# An antibody Fv against a cold-shock protein

## The starting interface

The starting design was an antibody Fv modelled against a cold-shock protein from Candidatus Fukatsuia. It sat across the target's aromatic strands and an adjoining charged loop. All structures and outcomes here came from computational prediction rather than measurement, and real binding may differ.

Target sequence: MKGSVKWFDEKKGFGFITPGDGSHDALVCSADIVTDGFKILNEGQIVEYDVEEGAKGPVAKNVRST

Starting design: VH: QVQLVQSGAEVKKPGASVKVSCKASGYTGTGWSMHWVRQAPGQGLEWMGEILPGYDWTNYNEKFNTRVTMTRDTSTSTVYMELSSLRSEDTAVYYCVLRKLGNQDTAETYWGQGTTVTVSS VL: DIQLTQSPSFLSASVGDRVTITCSASTSLKYLEWYQQKPGKAPKLLIYTISKLQSGVPSRFSGSGSGTEFTLTISSLQPEDFATYYCHQDHSLTWTFGQGTKLEIK

Here is the predicted structure of the unmutated complex.
Amino acid sequence: MKGSVKWFDEKKGFGFITPGDGSHDALVCSADIVTDGFKILNEGQIVEYDVEEGAKGPVAKNVRST
Amino acid sequence: QVQLVQSGAEVKKPGASVKVSCKASGYTGTGWSMHWVRQAPGQGLEWMGEILPGYDWTNYNEKFNTRVTMTRDTSTSTVYMELSSLRSEDTAVYYCVLRKLGNQDTAETYWGQGTTVTVSS
Amino acid sequence: DIQLTQSPSFLSASVGDRVTITCSASTSLKYLEWYQQKPGKAPKLLIYTISKLQSGVPSRFSGSGSGTEFTLTISSLQPEDFATYYCHQDHSLTWTFGQGTKLEIK
Repeated sequence: MKGSVKWFDEKKGFGFITPGDGSHDALVCSADIVTDGFKILNEGQIVEYDVEEGAKGPVAKNVRST
Repeated sequence: QVQLVQSGAEVKKPGASVKVSCKASGYTGTGWSMHWVRQAPGQGLEWMGEILPGYDWTNYNEKFNTRVTMTRDTSTSTVYMELSSLRSEDTAVYYCVLRKLGNQDTAETYWGQGTTVTVSS
Repeated sequence: DIQLTQSPSFLSASVGDRVTITCSASTSLKYLEWYQQKPGKAPKLLIYTISKLQSGVPSRFSGSGSGTEFTLTISSLQPEDFATYYCHQDHSLTWTFGQGTKLEIK
């Protein structure tokens, strides 16, 4: 699934992705960012991810830059 | 243009609670945090905590954790800070502070006008 | 918790003077802000990210520093600059303010 980072805050360790299909924003935690470098995302960054349904809405897993 | 308007001054007895409102206009509600900062007379600034109004997430200063509750009403773009079990040392001006979320260096921070809470026996 | 200690707590100066206020942090910071506050008013952000000037703030204000030591400088003091100044960290999940520096007219 593809989307764009709405915001991510490294101090809080989480942020949100706006899905490309117009569905509800997905939570992204720093632990679920797939990278060799820093577990950081930037506003507007295009990402690919798997979606899981959590108790409070969609959760993004295996989040990586495209 | 972002503007923050707080509720009016309050006078309370020790042991009571106070609920201060902060109505925000001119922002989209999911990319921002609302902080609360207080200042006792002649004293410095003290951070109380924050709420992400677009989400079910709060973060409180441990000093206040058992007495402070922050809530939101998205239909009115209003955030509330409630402080319970008031003491005379809770006499202060209470500010709401709206801050843009994200990792970039940003100057997007807005302060409310302040709400005076007086706790007197 | 991150502690911020300002020096001096009180400063007396004349219009036209160069003024320097310091802020010492208990740990290394990447982010530090400076606020100005006048009596009965909310704090006003002057400097963000150590050295970046907020829009609408006069260029006589500047910030510098790294690691644990930071400074606010006013290059030529104006009458409207007599206020209390606070350093502020937003580097962690908790916010911390310095105890303040009151700048008074000599």

Residues are numbered sequentially along each chain. Heavy-chain Leu52, Tyr55, Trp57 and Leu101 together covered target Trp7, Phe14 and Phe16. Heavy-chain Glu50, Asp56 and Lys100 formed salt bridges with target Lys12, Lys56 and Glu43, respectively. The light chain met the target loop from Glu10 to Lys12.

## The heavy-chain loops

Trial 1 changed heavy-chain arginine 99 to glutamate and threonine 109 to valine. Neither original residue had a steady target contact. The variant seemed, by prediction, to bind less strongly than the baseline, the best design so far. Glu99 gained a salt bridge to target Lys12, but contacts shifted elsewhere, and heavy-chain Lys100 lost its bridge to target Glu43. Such losses may have outweighed the gain.

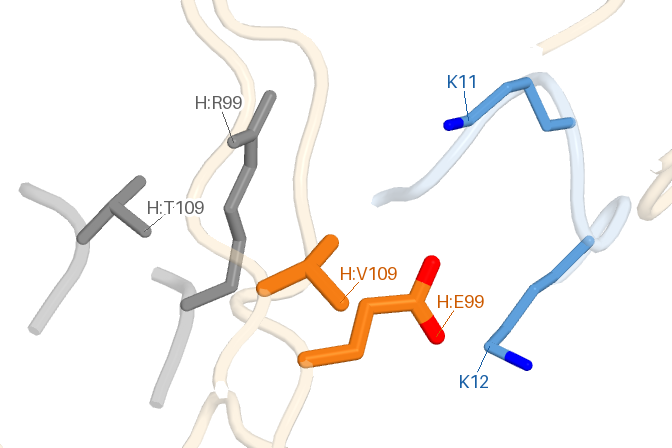
Heavy-chain arginine 99 to glutamate and threonine 109 to valine, with old side chains gray, new ones orange, and target Lys11 and Lys12 blue. In every panel, a dashed line is a polar contact in that particular model; the discussion ignores those that don't recur across predictions.

Trial 2 changed heavy-chain leucines 52 and 101 to isoleucine. Both had rested against target Trp7, with Leu52 also reaching target Phe14 and Leu101 target Lys12. With these mutations, the binder's grip was predicted to stay about the same, and the baseline was retained. Both isoleucines still met target Trp7, while their other partners became target Lys12 and Asp9, respectively. Similar size and hydrophobicity probably made the exchange tolerable.

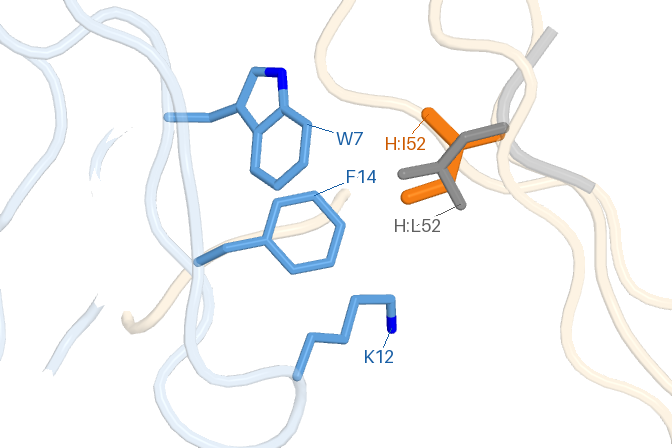
Heavy-chain leucine 52 to isoleucine, with target Trp7, Lys12 and Phe14.

Trial 3 changed heavy-chain glutamate 50 to leucine and tyrosine 55 to phenylalanine. Glu50 had paired with target Lys12, while Tyr55 had hydrogen-bonded to target Trp7 and lain against it and Phe16. The computed verdict was greatly reduced binding, with no reliable placement on the target. Losing the charge, the hydroxyl or both could have been responsible.

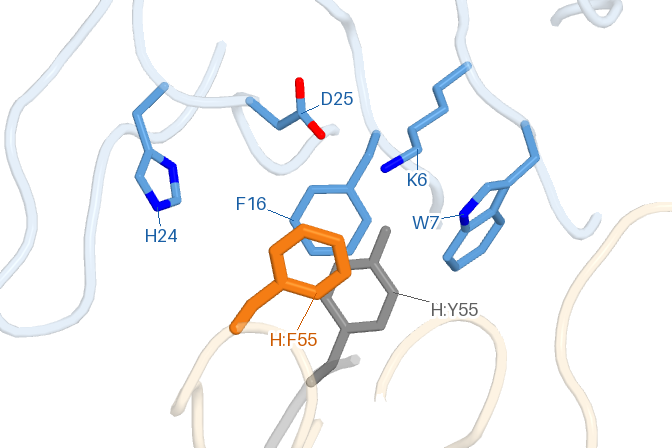
Heavy-chain tyrosine 55 to phenylalanine, with target Lys6, Trp7, Phe16, His24 and Asp25.

Trial 4 changed heavy-chain threonine 30 to glutamate and asparagine 103 to tyrosine. Thr30 had hydrogen-bonded to target Lys6, and Asn103 had grazed target Phe8 and Asn42. Predicted affinity fell sharply. The complex was too uncertain for its contacts to explain why.

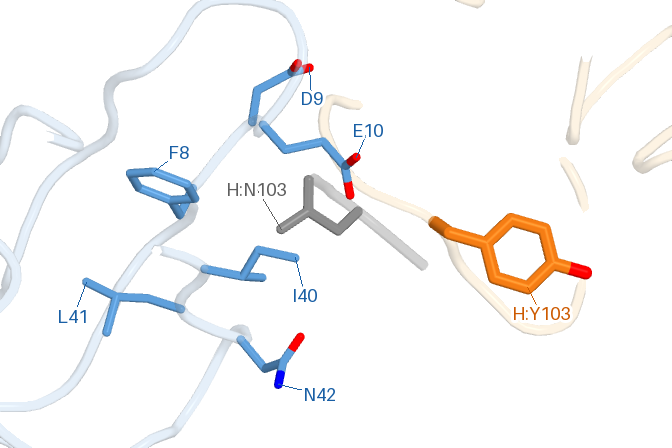
Heavy-chain asparagine 103 to tyrosine, overlaid on the earlier pose, with target Phe8, Asp9, Glu10 and Asn42.

Trial 5 changed heavy-chain glycine 31 to methionine, glycine 102 to arginine and asparagine 103 to tyrosine. The originals had only brushed target Trp7, Phe8, Asp9 and Asn42. In silico, the combination lowered affinity. Met31 lay against target Lys6 and Trp7, Tyr103 met target Phe8, and Arg102 skimmed target Asp9 and Glu43. The added bulk may have disturbed other contacts, since heavy-chain Trp57 left target Lys12 and the bridge to target Glu43 disappeared.

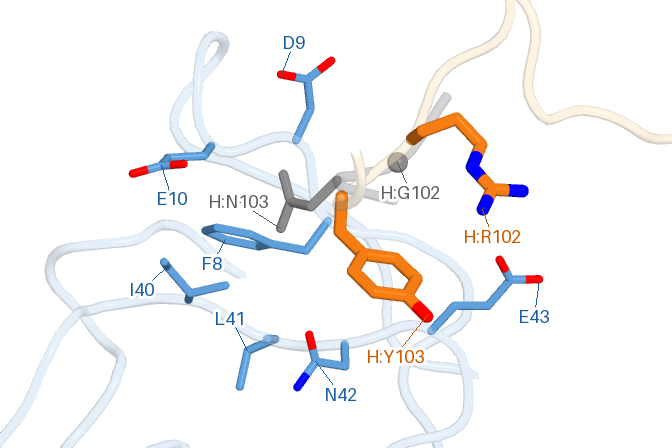
Heavy-chain asparagine 103 to tyrosine and glycine 102 to arginine, with target Phe8, Asp9, Asn42 and Glu43.

## Around the target's charged loop

Trial 6 changed light-chain tyrosine 31 to arginine, replacing a ring that had lightly touched target Glu10. Against the baseline, the modelled variant likely lost heavily on binding. No dependable arrangement emerged, suggesting that a nearby target acid was not enough to make arginine suitable in this background.

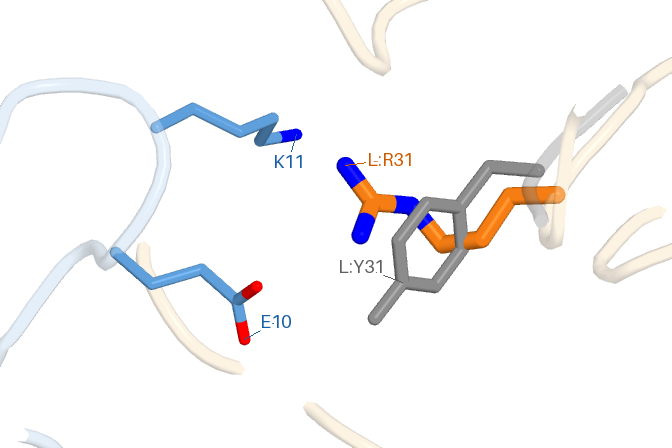
Light-chain tyrosine 31 to arginine, overlaid on the earlier pose, with target Glu10 and Lys11.

Trial 7 changed heavy-chain glutamate 50 to isoleucine and leucine 101 to threonine. Both originals had contacted target Lys12, and Leu101 also target Trp7. The variant appeared to bind far less strongly in the prediction and could not be placed with confidence. As in trial 3, removing the Glu50 salt bridge was a plausible cause, though neither trial isolated it.

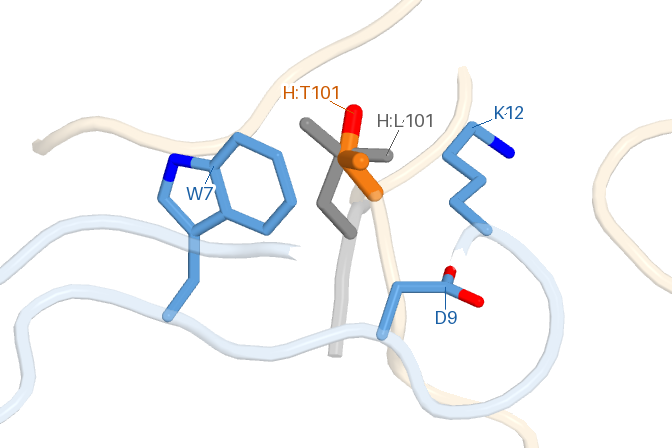
Heavy-chain leucine 101 to threonine, overlaid on the earlier pose, with target Trp7, Asp9 and Lys12.

Trial 8 changed heavy-chain glycine 31 to alanine and glycine 54 to serine. Gly31 had grazed target Trp7, whereas Gly54 had no lasting contact. With both mutations, the predicted hold tightened, and this became the baseline. Ala31 settled against target Trp7, while Ser54 found no partner. Heavy-chain Gly102 gained a backbone hydrogen bond to target Asp9, and light-chain Tyr31 and Asp90 packed against target Lys11, although some other contacts were lost. The alanine methyl may have filled a small gap, or replacing either glycine may have steadied a loop.

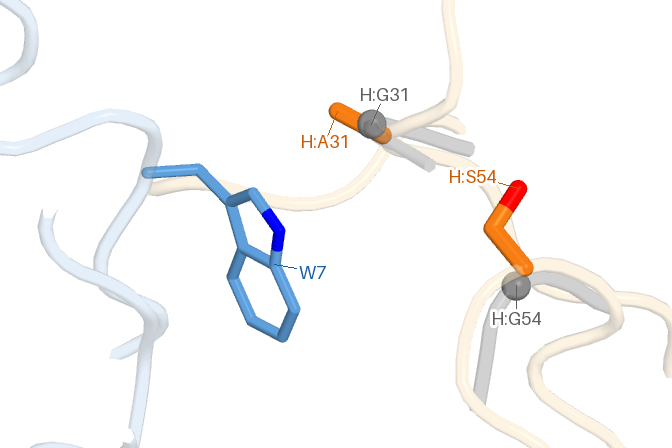
Heavy-chain glycine 31 to alanine and glycine 54 to serine, with target Trp7.

Trial 9 changed heavy-chain arginine 99 to glutamate and light-chain tyrosine 31 to arginine. In the new baseline, Arg99 lay near the like charge of target Lys11, while Tyr31 touched that lysine and hydrogen-bonded to target Glu10. The computed verdict was reduced binding. Glu99 bridged target Lys11 and Lys12, and Arg31 leaned on the former. However, the Glu10 bond vanished, as did a salt bridge from light-chain Asp90 to target Lys11, possibly outweighing the new charge pairs.

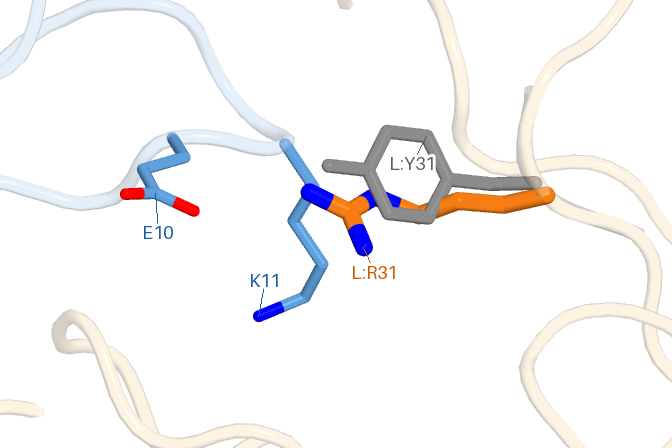
Light-chain tyrosine 31 to arginine, with the old binder overlaid on the new pose beside target Glu10 and Lys11.

Trial 10 repeated those two mutations and also changed heavy-chain proline 53 to isoleucine, at a position without steady target contact. Predicted affinity went up, and all three were carried forward. Glu99 and Arg31 made the same contacts as in trial 9. Ile53 stayed clear of the target, but heavy-chain Tyr55 gained a hydrogen bond to target Asp25, and heavy-chain Leu101 reached target Asp9. Only position 53 distinguished the two trials, so replacing proline may have let its loop seat better in this combination.

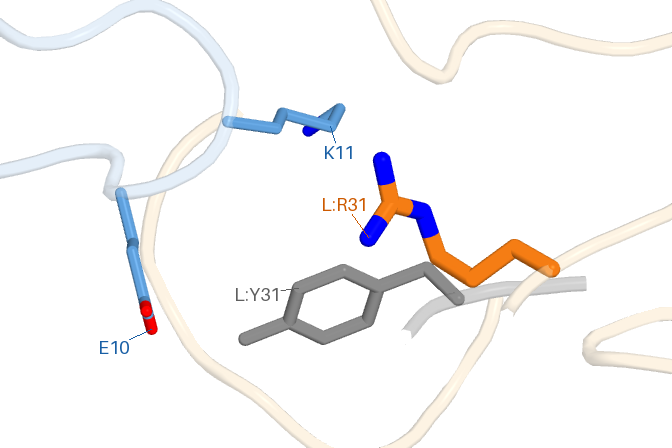
Light-chain tyrosine 31 to arginine, with target Glu10 and Lys11.

## The flanks of CDR-H2 and CDR-H3

Trial 11 changed heavy-chain tryptophan 57 to methionine and threonine 109 to valine. Trp57 had rested on target Phe14, and Thr109 had no regular partner. In silico, the pair raised affinity, and both joined the baseline. Met57 only brushed target Phe16, Leu27 and Lys56, Val109 made no steady contact, and heavy-chain Thr30 gained a hydrogen bond to target Trp7. These contacts did not clearly explain the gain.

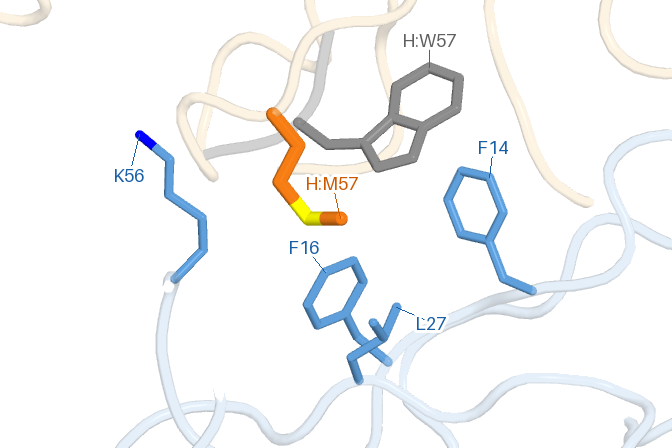
Heavy-chain tryptophan 57 to methionine, with target Phe14, Phe16, Leu27 and Lys56.

Trial 12 changed heavy-chain glutamine 104 to proline. The glutamine had skimmed target Asp9, Glu10 and Lys11. Against the baseline, the mutation likely won on predicted binding, and it was kept. Pro104 had no persistent contact, but heavy-chain Asp56 gained a backbone hydrogen bond to target Lys56, and heavy-chain Met57 settled onto target Phe16. Proline restricts backbone motion and may have held CDR-H3 in a favorable shape.

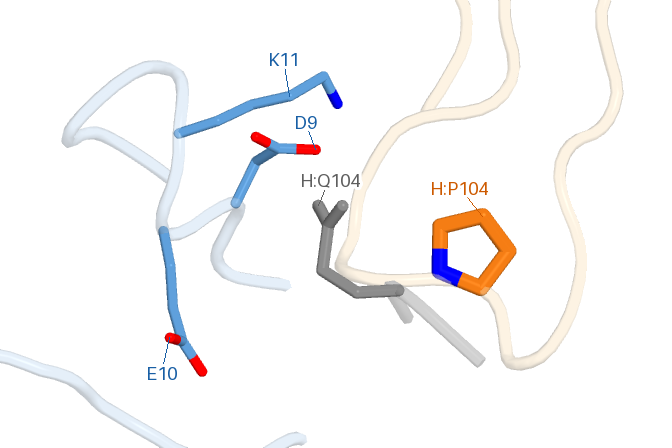
Heavy-chain glutamine 104 to proline, with target Asp9, Glu10 and Lys11.

## The aromatic patch and the light-chain edge

Trial 13 changed heavy-chain alanine 31 to isoleucine and tyrosine 55 to valine. Ala31 had touched target Trp7, and Tyr55 had engaged target Phe16 and Asp25. The modelled variant seemed to bind far less strongly, and its position was uncertain. Crowding by isoleucine and loss of the tyrosine's ring and hydroxyl were both possible causes.

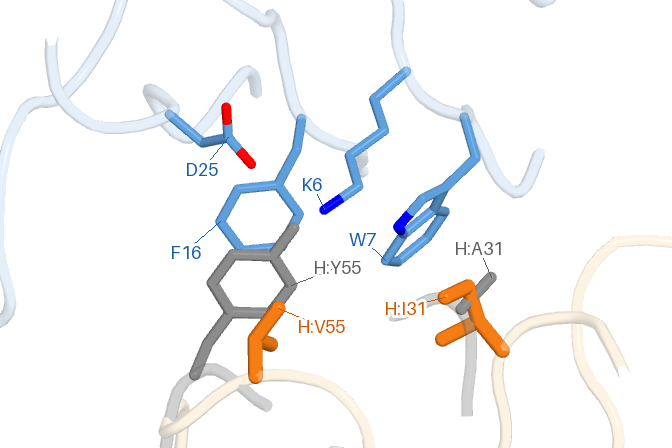
Heavy-chain tyrosine 55 to valine and alanine 31 to isoleucine, with target Lys6, Trp7, Phe16 and Asp25.

Trial 14 changed heavy-chain leucine 52 to tyrosine, lysine 100 to arginine and leucine 101 to isoleucine. Leu52 had spanned target Trp7, Phe14 and Phe16; Lys100 had grazed target Lys11; and Leu101 had met target Trp7, Asp9 and Lys12. With all three mutations, the predicted hold loosened greatly. Tyr52 hydrogen-bonded to target Lys12 but kept only Phe14 among the target's rings. Arg100 had no steady partner, and Ile101 lost target Asp9. Poorer coverage of the aromatic patch probably contributed, though no mutation was isolated.

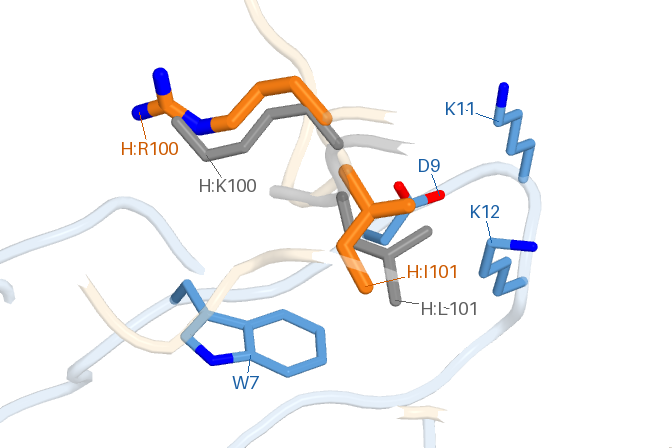
Heavy-chain leucine 101 to isoleucine and lysine 100 to arginine, with target Trp7, Asp9, Lys11 and Lys12.

Trial 15 changed light-chain arginine 31 back to tyrosine and histidine 91 to glutamate. Arg31 had leaned on target Lys11, while His91 lacked a stable contact. The computed verdict was reduced binding. Tyr31 regained its bond to target Glu10 and still met target Lys11, which Glu91 only brushed and light-chain Asp90 again bridged. However, heavy-chain Asn103 lost its hydrogen bonds to the backbone of target Phe8 and Glu10, perhaps the greater cost.

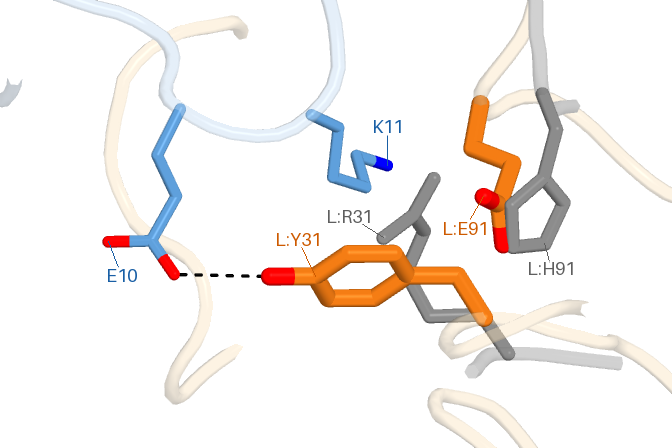
Light-chain arginine 31 to tyrosine and histidine 91 to glutamate, with target Glu10 and Lys11.

## The whole interface

The best design came from trial 12, with a confidently modelled interface and far better predicted binding than the start. Its mutations gave it heavy-chain Ala31, Ile53, Ser54, Met57, Glu99, Pro104 and Val109, and light-chain Arg31.

Final design: VH: QVQLVQSGAEVKKPGASVKVSCKASGYTGTAWSMHWVRQAPGQGLEWMGEILISYDMTNYNEKFNTRVTMTRDTSTSTVYMELSSLRSEDTAVYYCVLEKLGNPDTAEVYWGQGTTVTVSS VL: DIQLTQSPSFLSASVGDRVTITCSASTSLKRLEWYQQKPGKAPKLLIYTISKLQSGVPSRFSGSGSGTEFTLTISSLQPEDFATYYCHQDHSLTWTFGQGTKLEIK

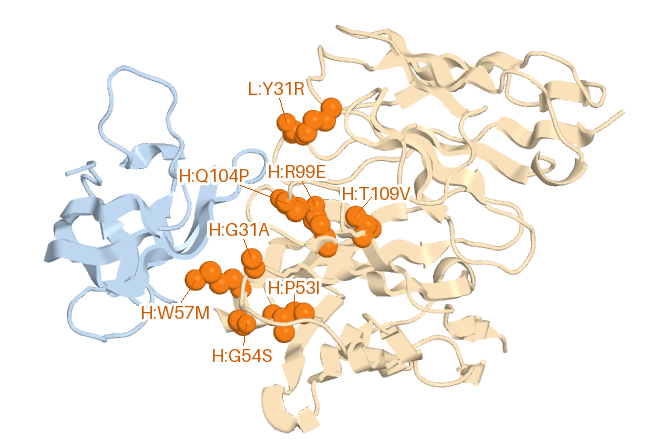
The final complex, with the target pale blue, the binder pale orange, and side chains that differ from the start as orange spheres.

The predictions favored hydrophobic cover over target Trp7, Phe14 and Phe16. The heavy chain supplied it through a small Ala31, aliphatic residues at 52 and 101, Met57, and Tyr55, which also hydrogen-bonded to target Asp25. At the charged loop, they favored heavy-chain Glu50 facing target Lys12, with heavy-chain Gly102 and Asn103 hydrogen-bonding along target Phe8 to Glu10. Light-chain Arg31, Asp90 and Leu93 packed against the loop's lysines.

Heavy-chain Glu99 and light-chain Arg31 were favored only in designs that also carried heavy-chain Ile53. That result and the gain from heavy-chain Pro104 suggested that loop shape mattered alongside direct contact. The predictions argued against combinations that removed heavy-chain Glu50 or Tyr55, or placed bulkier residues at heavy-chain positions 31, 52 or 103.